Q: The target is the cobalamin biosynthesis protein CbiX from Nitrospirales: MKALVMIAHGSRREEANAEFIALVGQVKTAVGSKCDFVEHCFLEIASPSLAEAIEHMIENGATYISIFPYFLNSGNHVLRDLPEIADRLTRQYPDCTITLLPYFGTFKGIAELISRHIPGNT

The starting binder is a nanobody: QVQLVESGGGSVQAGGSLRLSCAASGTTSSIRTMGWFRQAPGKEREGVAALIIGSGTTYYADSVKGRFTVSLDNAKNTVYLQMNSLKPEDTALYYCAAVNFIIQGLLGPEYFSYWGQGTQVTVSA

Predicted starting complex, target first:
């Protein structure tokens, strides 16, 4: 079974975490039958962690897990932490295929999306 | 433990070709993504090409697309980089890299766990 886990940094401000969780719910609806599971997680501060989310999905029958990093920028700390965690989880669960997707800030179309929201002259 | 050894580097005139090899040894059954990176003097290491083990999916930097081809010989645990129509701008130290999870896309060097020592490619005008 195929799973998507979306990961954000995590915030002490609970409202920020709730905004992300709501987005994950919208993504779950949008991906439809592409994924059997769509879960959220956080790199730090908030629960669940990436490891906890992946373990939960594996316990529920996931054999293919895509990790989507919900980051706009390639901060060095985040970029090193995420690959290290993915490497560790892959060793721990060798029968599960783990895929690290490009982070959100690299998506084609972000500039166009921003442009569409800029007020025009008229 | 995975060891990566590059070979096939050298000097060539512009328009020429070289084929780089990266032989993997050790616990190679765990490797899911292999890639080629390069670093020119005074520049950051940049991704050149990557290959996903199993599916055979490949990714290329725009600067090399159409000129370079990455391929895998599973029986030999060896990945190749065929470099055609070489330009002086391709002059760099070329590194092989590997990691035990799938990387979709051509991502930075921080995503890779295992590295070779590098092989020099020099392209004269």
């Amino acid at each position: 079974m195929k799973a998507l886990v979306m990961i954000a940094h995590g915030s002490r401000r609970e409202e920020a975490n709730a905004e992300f969780i709501a987005l994950v719910g919208q993504v779950k609806t949008a991906v439809g039958s592409k994924c059997d599971f769509v879960e959220h997680c956080f790199l730090e501060i908030a629960s669940p962690s990436l490891a906890e989310a992946i373990e939960h999905m594996i316990e529920n029958g996931a054999t293919y897990i895509s990790i989507f990093p919900y980051f706009l920028n390639s901060g060095n700390h985040v970029l090193r932490d995420l690959p290290e965690i993915a490497d560790r989880l892959t060793r721990q669960y060798p029968d599960c295929t783990i895929t690290l997707l490009p982070y959100f800030g690299t998506f084609k179309g972000i500039a166009e999306l921003i442009s569409r929201h800029i007020p025009g002259n008229t | 433990q995975v060891q990566l050894v590059e070979s096939g580097g050298g000097s060539v005139q512009a328009g020429g070709s070289l084929r780089l090899s990266c032989a993997a040894s050790g616990t190679t059954s765990s490797i899911r993504t292999m890639g080629w990176f390069r670093q020119a003097p005074g520049k950051e290491r940049e991704g050149v090409a990557a290959l996903i083990i199993g599916s055979g999916t490949t990714y290329y930097a725009d600067s090399v697309k159409g000129r370079f081809t990455v391929s895998l010989d599973n029986a030999k645990n060896t990945v190749y980089l065929q470099m055609n129509s070489l330009k002086p701008e391709d002059t760099a130290l070329y590194y092989c890299a590997a990691v035990n999870f799938i990387i979709q896309g051509l991502l930075g060097p921080e995503y890779f766990s295992y590295w070779g020592q590098g092989t020099q490619v020099t392209v004269s005008a």

How does it sit?

A: All structures and outcomes here are computer predictions, not measurements. Numbering is sequential along each chain, not by an antibody scheme.

The binder docks through CDR3. Its Ile102 and Gln104 form backbone hydrogen bonds with a target strand at Ile98 and Leu100, while its Asn100, Phe101, Glu110 and Tyr111 meet the neighbouring helical surface.

Q: What happens with Asn100Arg and Glu110Gln?

A: Asn100 hydrogen-bonds to target Asp87 and touches Thr90; Glu110 rests against target Leu79. The mutant ranks higher and becomes the parent sequence. Arg100 forms a salt bridge with target Asp87, which probably outweighs lying against the like-charged Arg91. Gln110 makes little contact, and binder Arg32 gains a hydrogen bond to target Thr97.

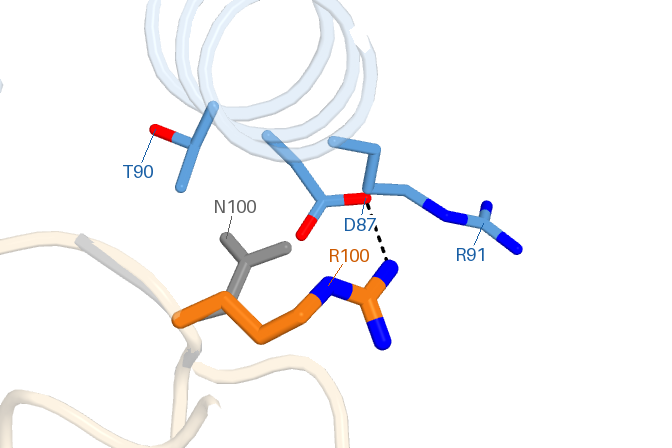
Asn100Arg, with the old side chain gray, the new one orange, and target Asp87, Thr90 and Arg91 blue. Here and below, any dashes link polar atoms that lie close in one sampled model; the text counts only contacts that most of the models share.

Q: And Arg32Asn with Gln104Asn?

A: Arg32, in CDR1, bonds to target Thr97, while Gln104 pairs with the strand and touches target Leu101. This is a far poorer predicted binder, with no reliable placement. The shorter side chains may fail to reach their partners.

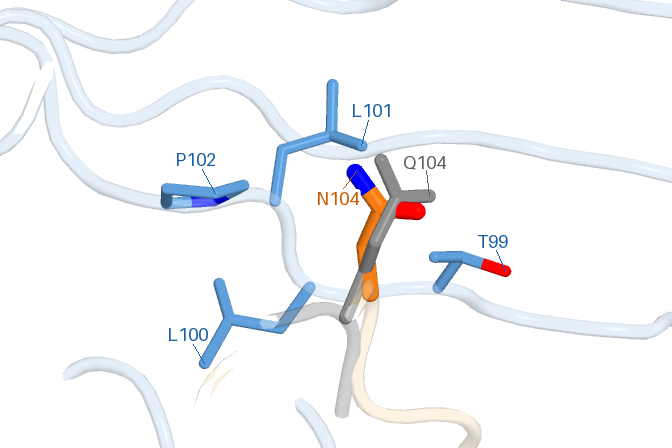
Gln104Asn beside target Thr99, Leu100, Leu101 and Pro102.

Q: What about Arg32Lys with Ile102Leu?

A: Both original residues contact target Thr97, and Ile102 also lies against target Thr99. The mutant ranks far lower and cannot be docked confidently. Isoleucine's beta-branched shape favors an extended backbone, so leucine may support strand pairing less well.

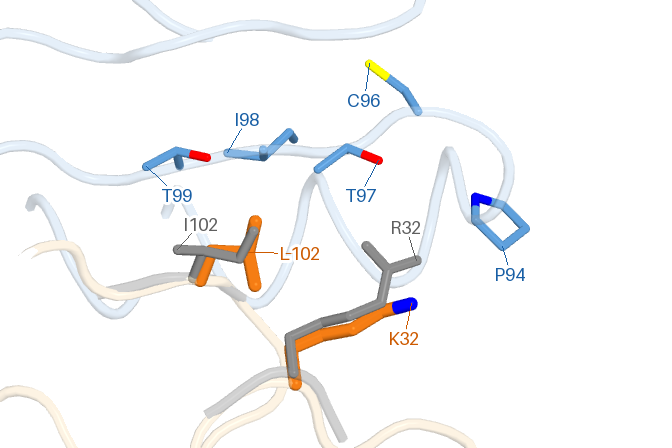
Ile102Leu and Arg32Lys near target Thr97, Ile98 and Thr99.

Q: How do Arg32His and Phe101Tyr fare?

A: Arg32 bonds to target Thr97, and Phe101 nestles among target Pro83, Ala86, Asp87 and Leu100. The pair is expected to hurt. His32 makes no lasting contact, Tyr101 loses target Pro83, and Arg100 leaves target Arg91, although binder Ser113 gains a hydrogen bond to target Asp87. The added hydroxyl may fit poorly in this largely nonpolar patch.

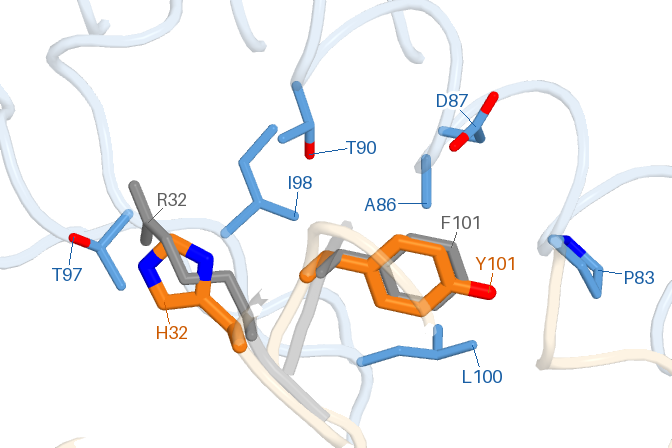
Phe101Tyr and Arg32His with target Pro83, Ala86, Asp87, Thr97 and Leu100.

Q: What do Ile102Thr and Leu106Trp do?

A: Ile102 covers target Thr97 and Thr99, whereas Leu106, also in CDR3, has no stable partner. Predicted binding is much weaker, and the placement is uncertain. Threonine keeps the branching but offers less nonpolar surface; tryptophan might also crowd the loop.

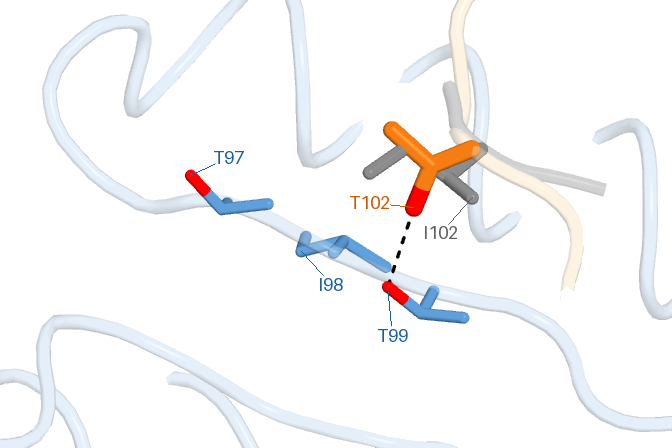
Ile102Thr against target Thr97, Ile98 and Thr99.

Q: And Gln104Pro with Gln110Glu?

A: Gln104 shares a backbone hydrogen bond with target Leu100, and Gln110 grazes target Leu79 and Pro83. The mutant ranks far lower, without a trustworthy structure. The starting design docks with Glu110, so proline is the likelier cause: it lacks the backbone NH used in strand pairing.

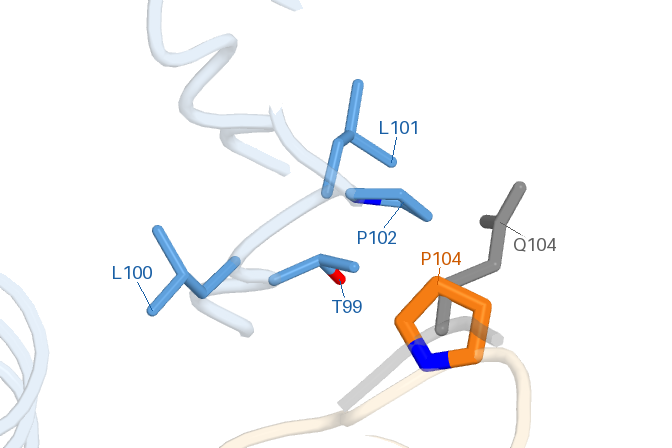
Gln104Pro beside target Thr99 through Pro102.

Q: What follows from Arg100Lys and Ser113Ala?

A: Arg100 holds the salt bridge to target Asp87, which Ser113 in CDR3 only brushes. These changes are predicted to weaken binding greatly, and no clear docking emerges. Lysine keeps the charge, but may not reproduce arginine's reach and hydrogen-bonding geometry.

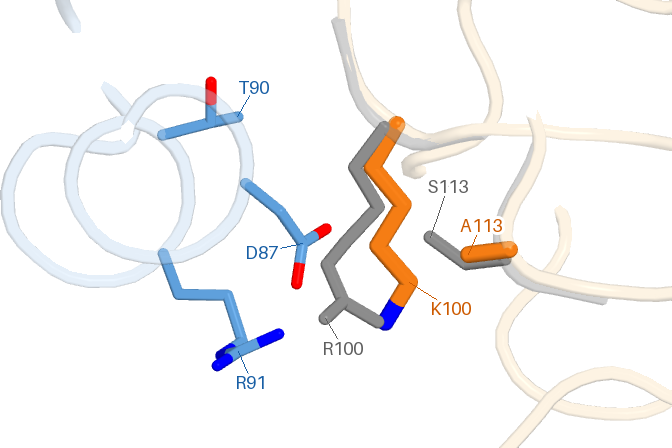
Arg100Lys and Ser113Ala near target Asp87, Thr90 and Arg91.

Q: How about Leu106Ala with Tyr111Leu?

A: Leu106 has no settled contact. Tyr111 lies against target Leu79, Pro83 and Leu100 and hydrogen-bonds to the backbone of target Val78. The result is a far poorer predicted binder of uncertain orientation. Losing tyrosine's ring and hydroxyl is a plausible cause, though alanine could contribute.

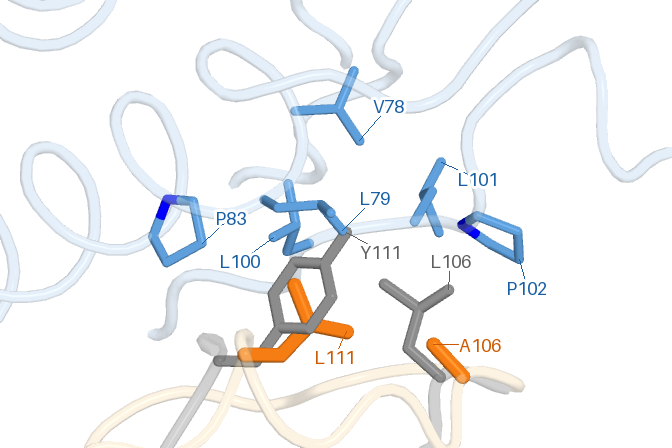
Tyr111Leu and Leu106Ala with target Val78, Leu79, Pro83 and Leu100.

Q: What happens with Ile53Thr and Phe101Ile?

A: Ile53, in CDR2, has no regular target contact; Phe101 occupies the patch around target Ala86. This mutant is predicted to bind more tightly and becomes the parent sequence. Ile101 touches target Pro83, Ala86 and Ile98, while Thr53 remains uninvolved. Binder Ile103 gains contact with target Leu100, and binder Arg32 loses its hydrogen bond. A compact, beta-branched residue may fit better between helix and strand, though neither change is tested alone.

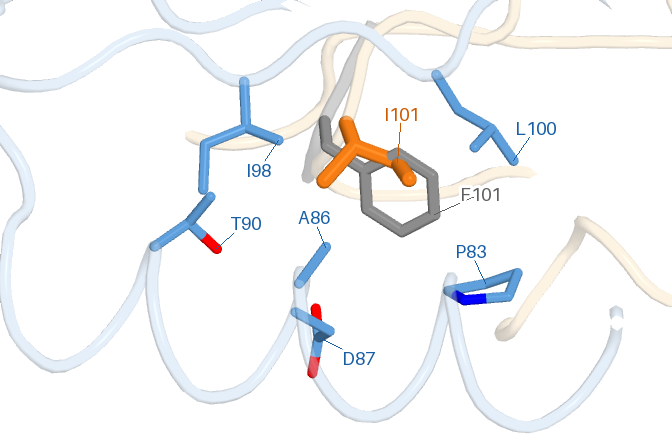
Phe101Ile among target Pro83, Ala86, Ile98 and Leu100.

Q: And Arg100Asn with Gln110Tyr?

A: Arg100 pairs with target Asp87, and Gln110 now touches target Arg80. The mutant ranks far lower and has no dependable placement. Asparagine cannot form the salt bridge, but the starting design docks with it, so the bulky tyrosine may share the blame.

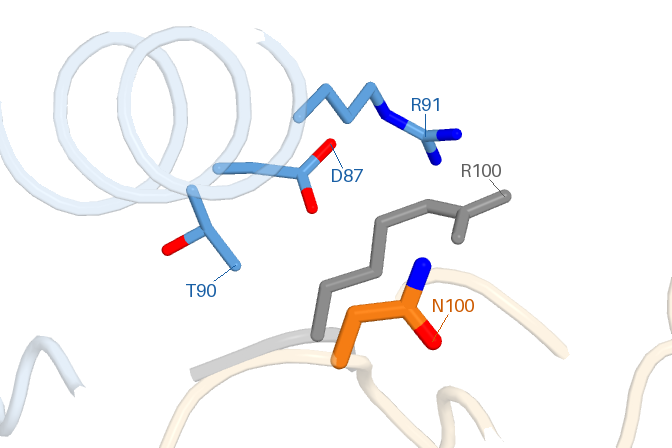
Arg100Asn near target Asp87, Thr90 and Arg91.

Q: What about Arg32Lys with Leu106Met?

A: Arg32 now only skims target Thr97, while Leu106 has settled against target Pro102 and Tyr103. The pair is expected to help, and both changes enter the parent sequence. Met106 lies along target Leu100, Leu101 and Pro102, perhaps because its flexible chain follows that surface. Lys32 has no steady partner, Gln104 loses target Pro102, and Tyr111 loses target Leu79. Tolerance of Lys32 here suggests that Ile102Leu drives the earlier drop.

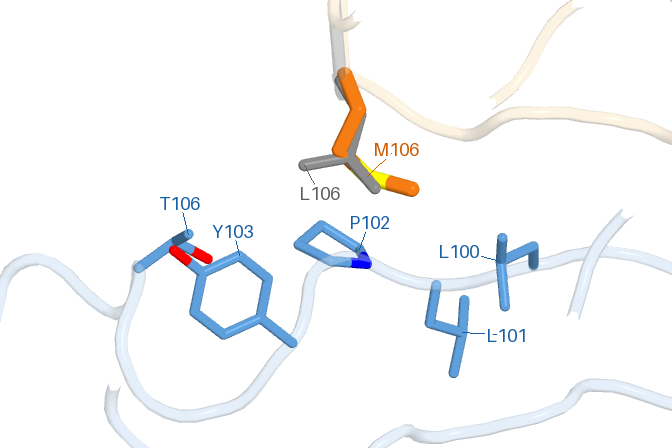
Leu106Met beside target Leu100, Leu101, Pro102 and Tyr103.

Q: How do Gln104Phe and Gln110Gly fare?

A: Gln104 bonds to target Leu100 and touches Leu101; Gln110 lightly meets target Leu79, Arg80 and Pro83. The mutant is predicted to bind much more weakly. Phe104 keeps the backbone bond but trades target Leu101 for Pro102, Gly110 makes little contact, and Ile101 gains target Leu100. These contacts do not explain so large a drop.

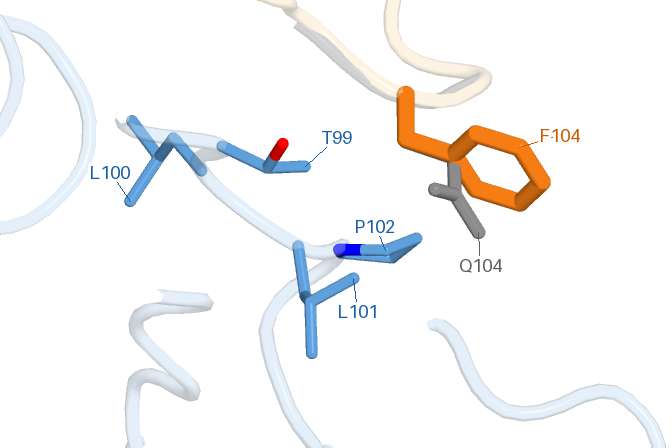
Gln104Phe with target Thr99 through Pro102.

Q: What do Val99Ala and Gln104Met do?

A: Val99, in CDR3, has no persistent target contact, and Gln104 still meets target Leu100 and Leu101. This is a better predicted binder and becomes the parent sequence. Met104 keeps both contacts and adds target Thr99, while Ala99 stays off the interface. Target Leu100 gains contact with binder Ile101 and loses binder Ile103. A long, flexible, nonpolar chain probably suits this strand, although alanine could help indirectly.

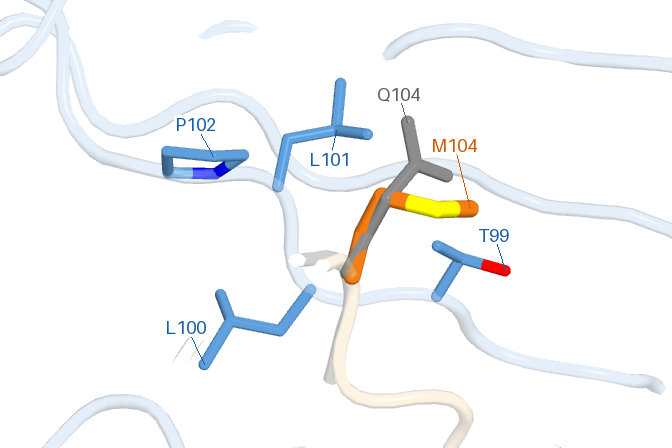
Gln104Met alongside target Thr99, Leu100 and Leu101.

Q: And Gln110Leu with Ser113Phe?

A: Gln110 rests on target Leu79, and Ser113 grazes target Asp87. The mutant ranks about the same, so the parent sequence stays. Leu110 touches target Leu79 and Arg80, and Phe113 covers target Pro83, Glu84 and Asp87, but binder Arg100 loses its salt bridge. The gains and the loss may cancel.

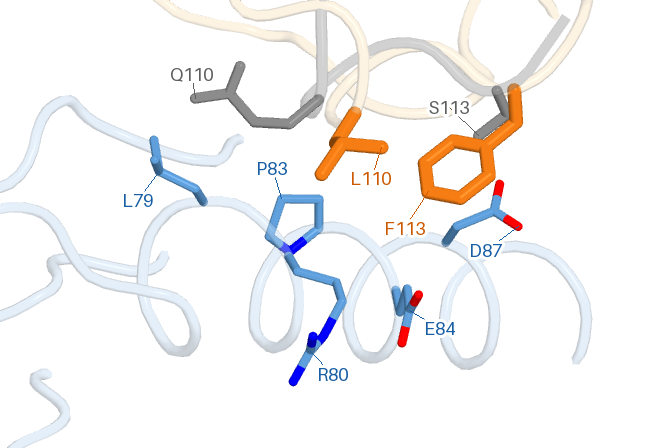
Gln110Leu and Ser113Phe with target Leu79, Arg80, Pro83, Glu84 and Asp87.

Q: What about Arg100Lys with Ser113Gly?

A: Arg100 bridges to target Asp87 and leans on Arg91; Ser113 just reaches target Asp87. The pair is expected to hurt badly. Lys100 only brushes target Asp87 and Thr90, and Gly113 has no stable contact. Again, charge alone seems insufficient, though both Lys100 mutants also remove Ser113.

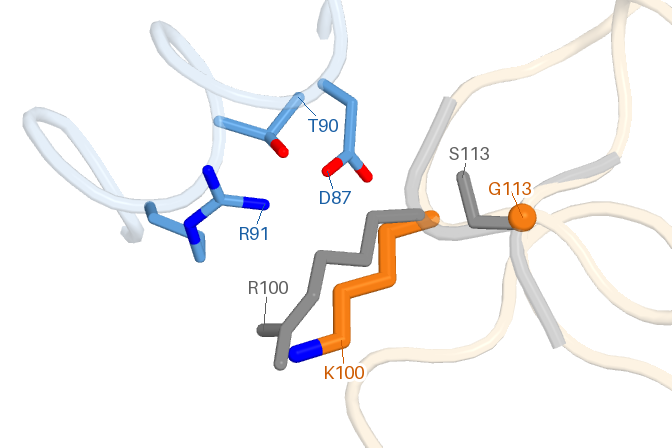
Arg100Lys and Ser113Gly near target Asp87, Thr90 and Arg91.

Q: Which design ranks highest overall?

A: The one carrying Arg32Lys, Ile53Thr, Val99Ala, Asn100Arg, Phe101Ile, Gln104Met, Leu106Met and Glu110Gln: QVQLVESGGGSVQAGGSLRLSCAASGTTSSIKTMGWFRQAPGKEREGVAALITGSGTTYYADSVKGRFTVSLDNAKNTVYLQMNSLKPEDTALYYCAAARIIIMGMLGPQYFSYWGQGTQVTVSA

It is a far better predicted binder than the start, with a confidently modelled interface.

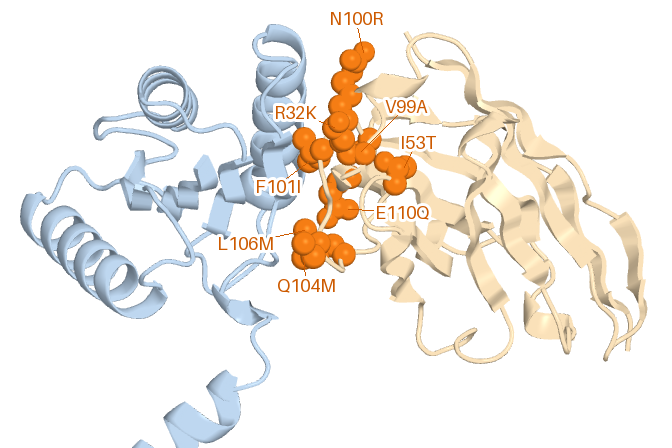
The final complex, with the target pale blue, the binder pale orange, and side chains that differ from the start as orange spheres.

Q: What does this target want from a binder?

A: The predictions favor a CDR3 that pairs its backbone with target Ile98 and Leu100, using isoleucine at binder position 102 and a long, flexible residue such as methionine at 104. Around that pairing, they favor compact, nonpolar Ile101 between helix and strand, Met106 along target Leu100 to Pro102, aromatic Tyr111 against target Pro83, and Arg100 reaching target Asp87.

Because the changes come in pairs, individual effects remain inferences. Still, the predictions argue against lysine or asparagine at binder position 100, tyrosine at 101, leucine or threonine at 102, proline, asparagine or phenylalanine at 104, and leucine at 111. Extra packing on the helix brings no expected gain when it costs the salt bridge.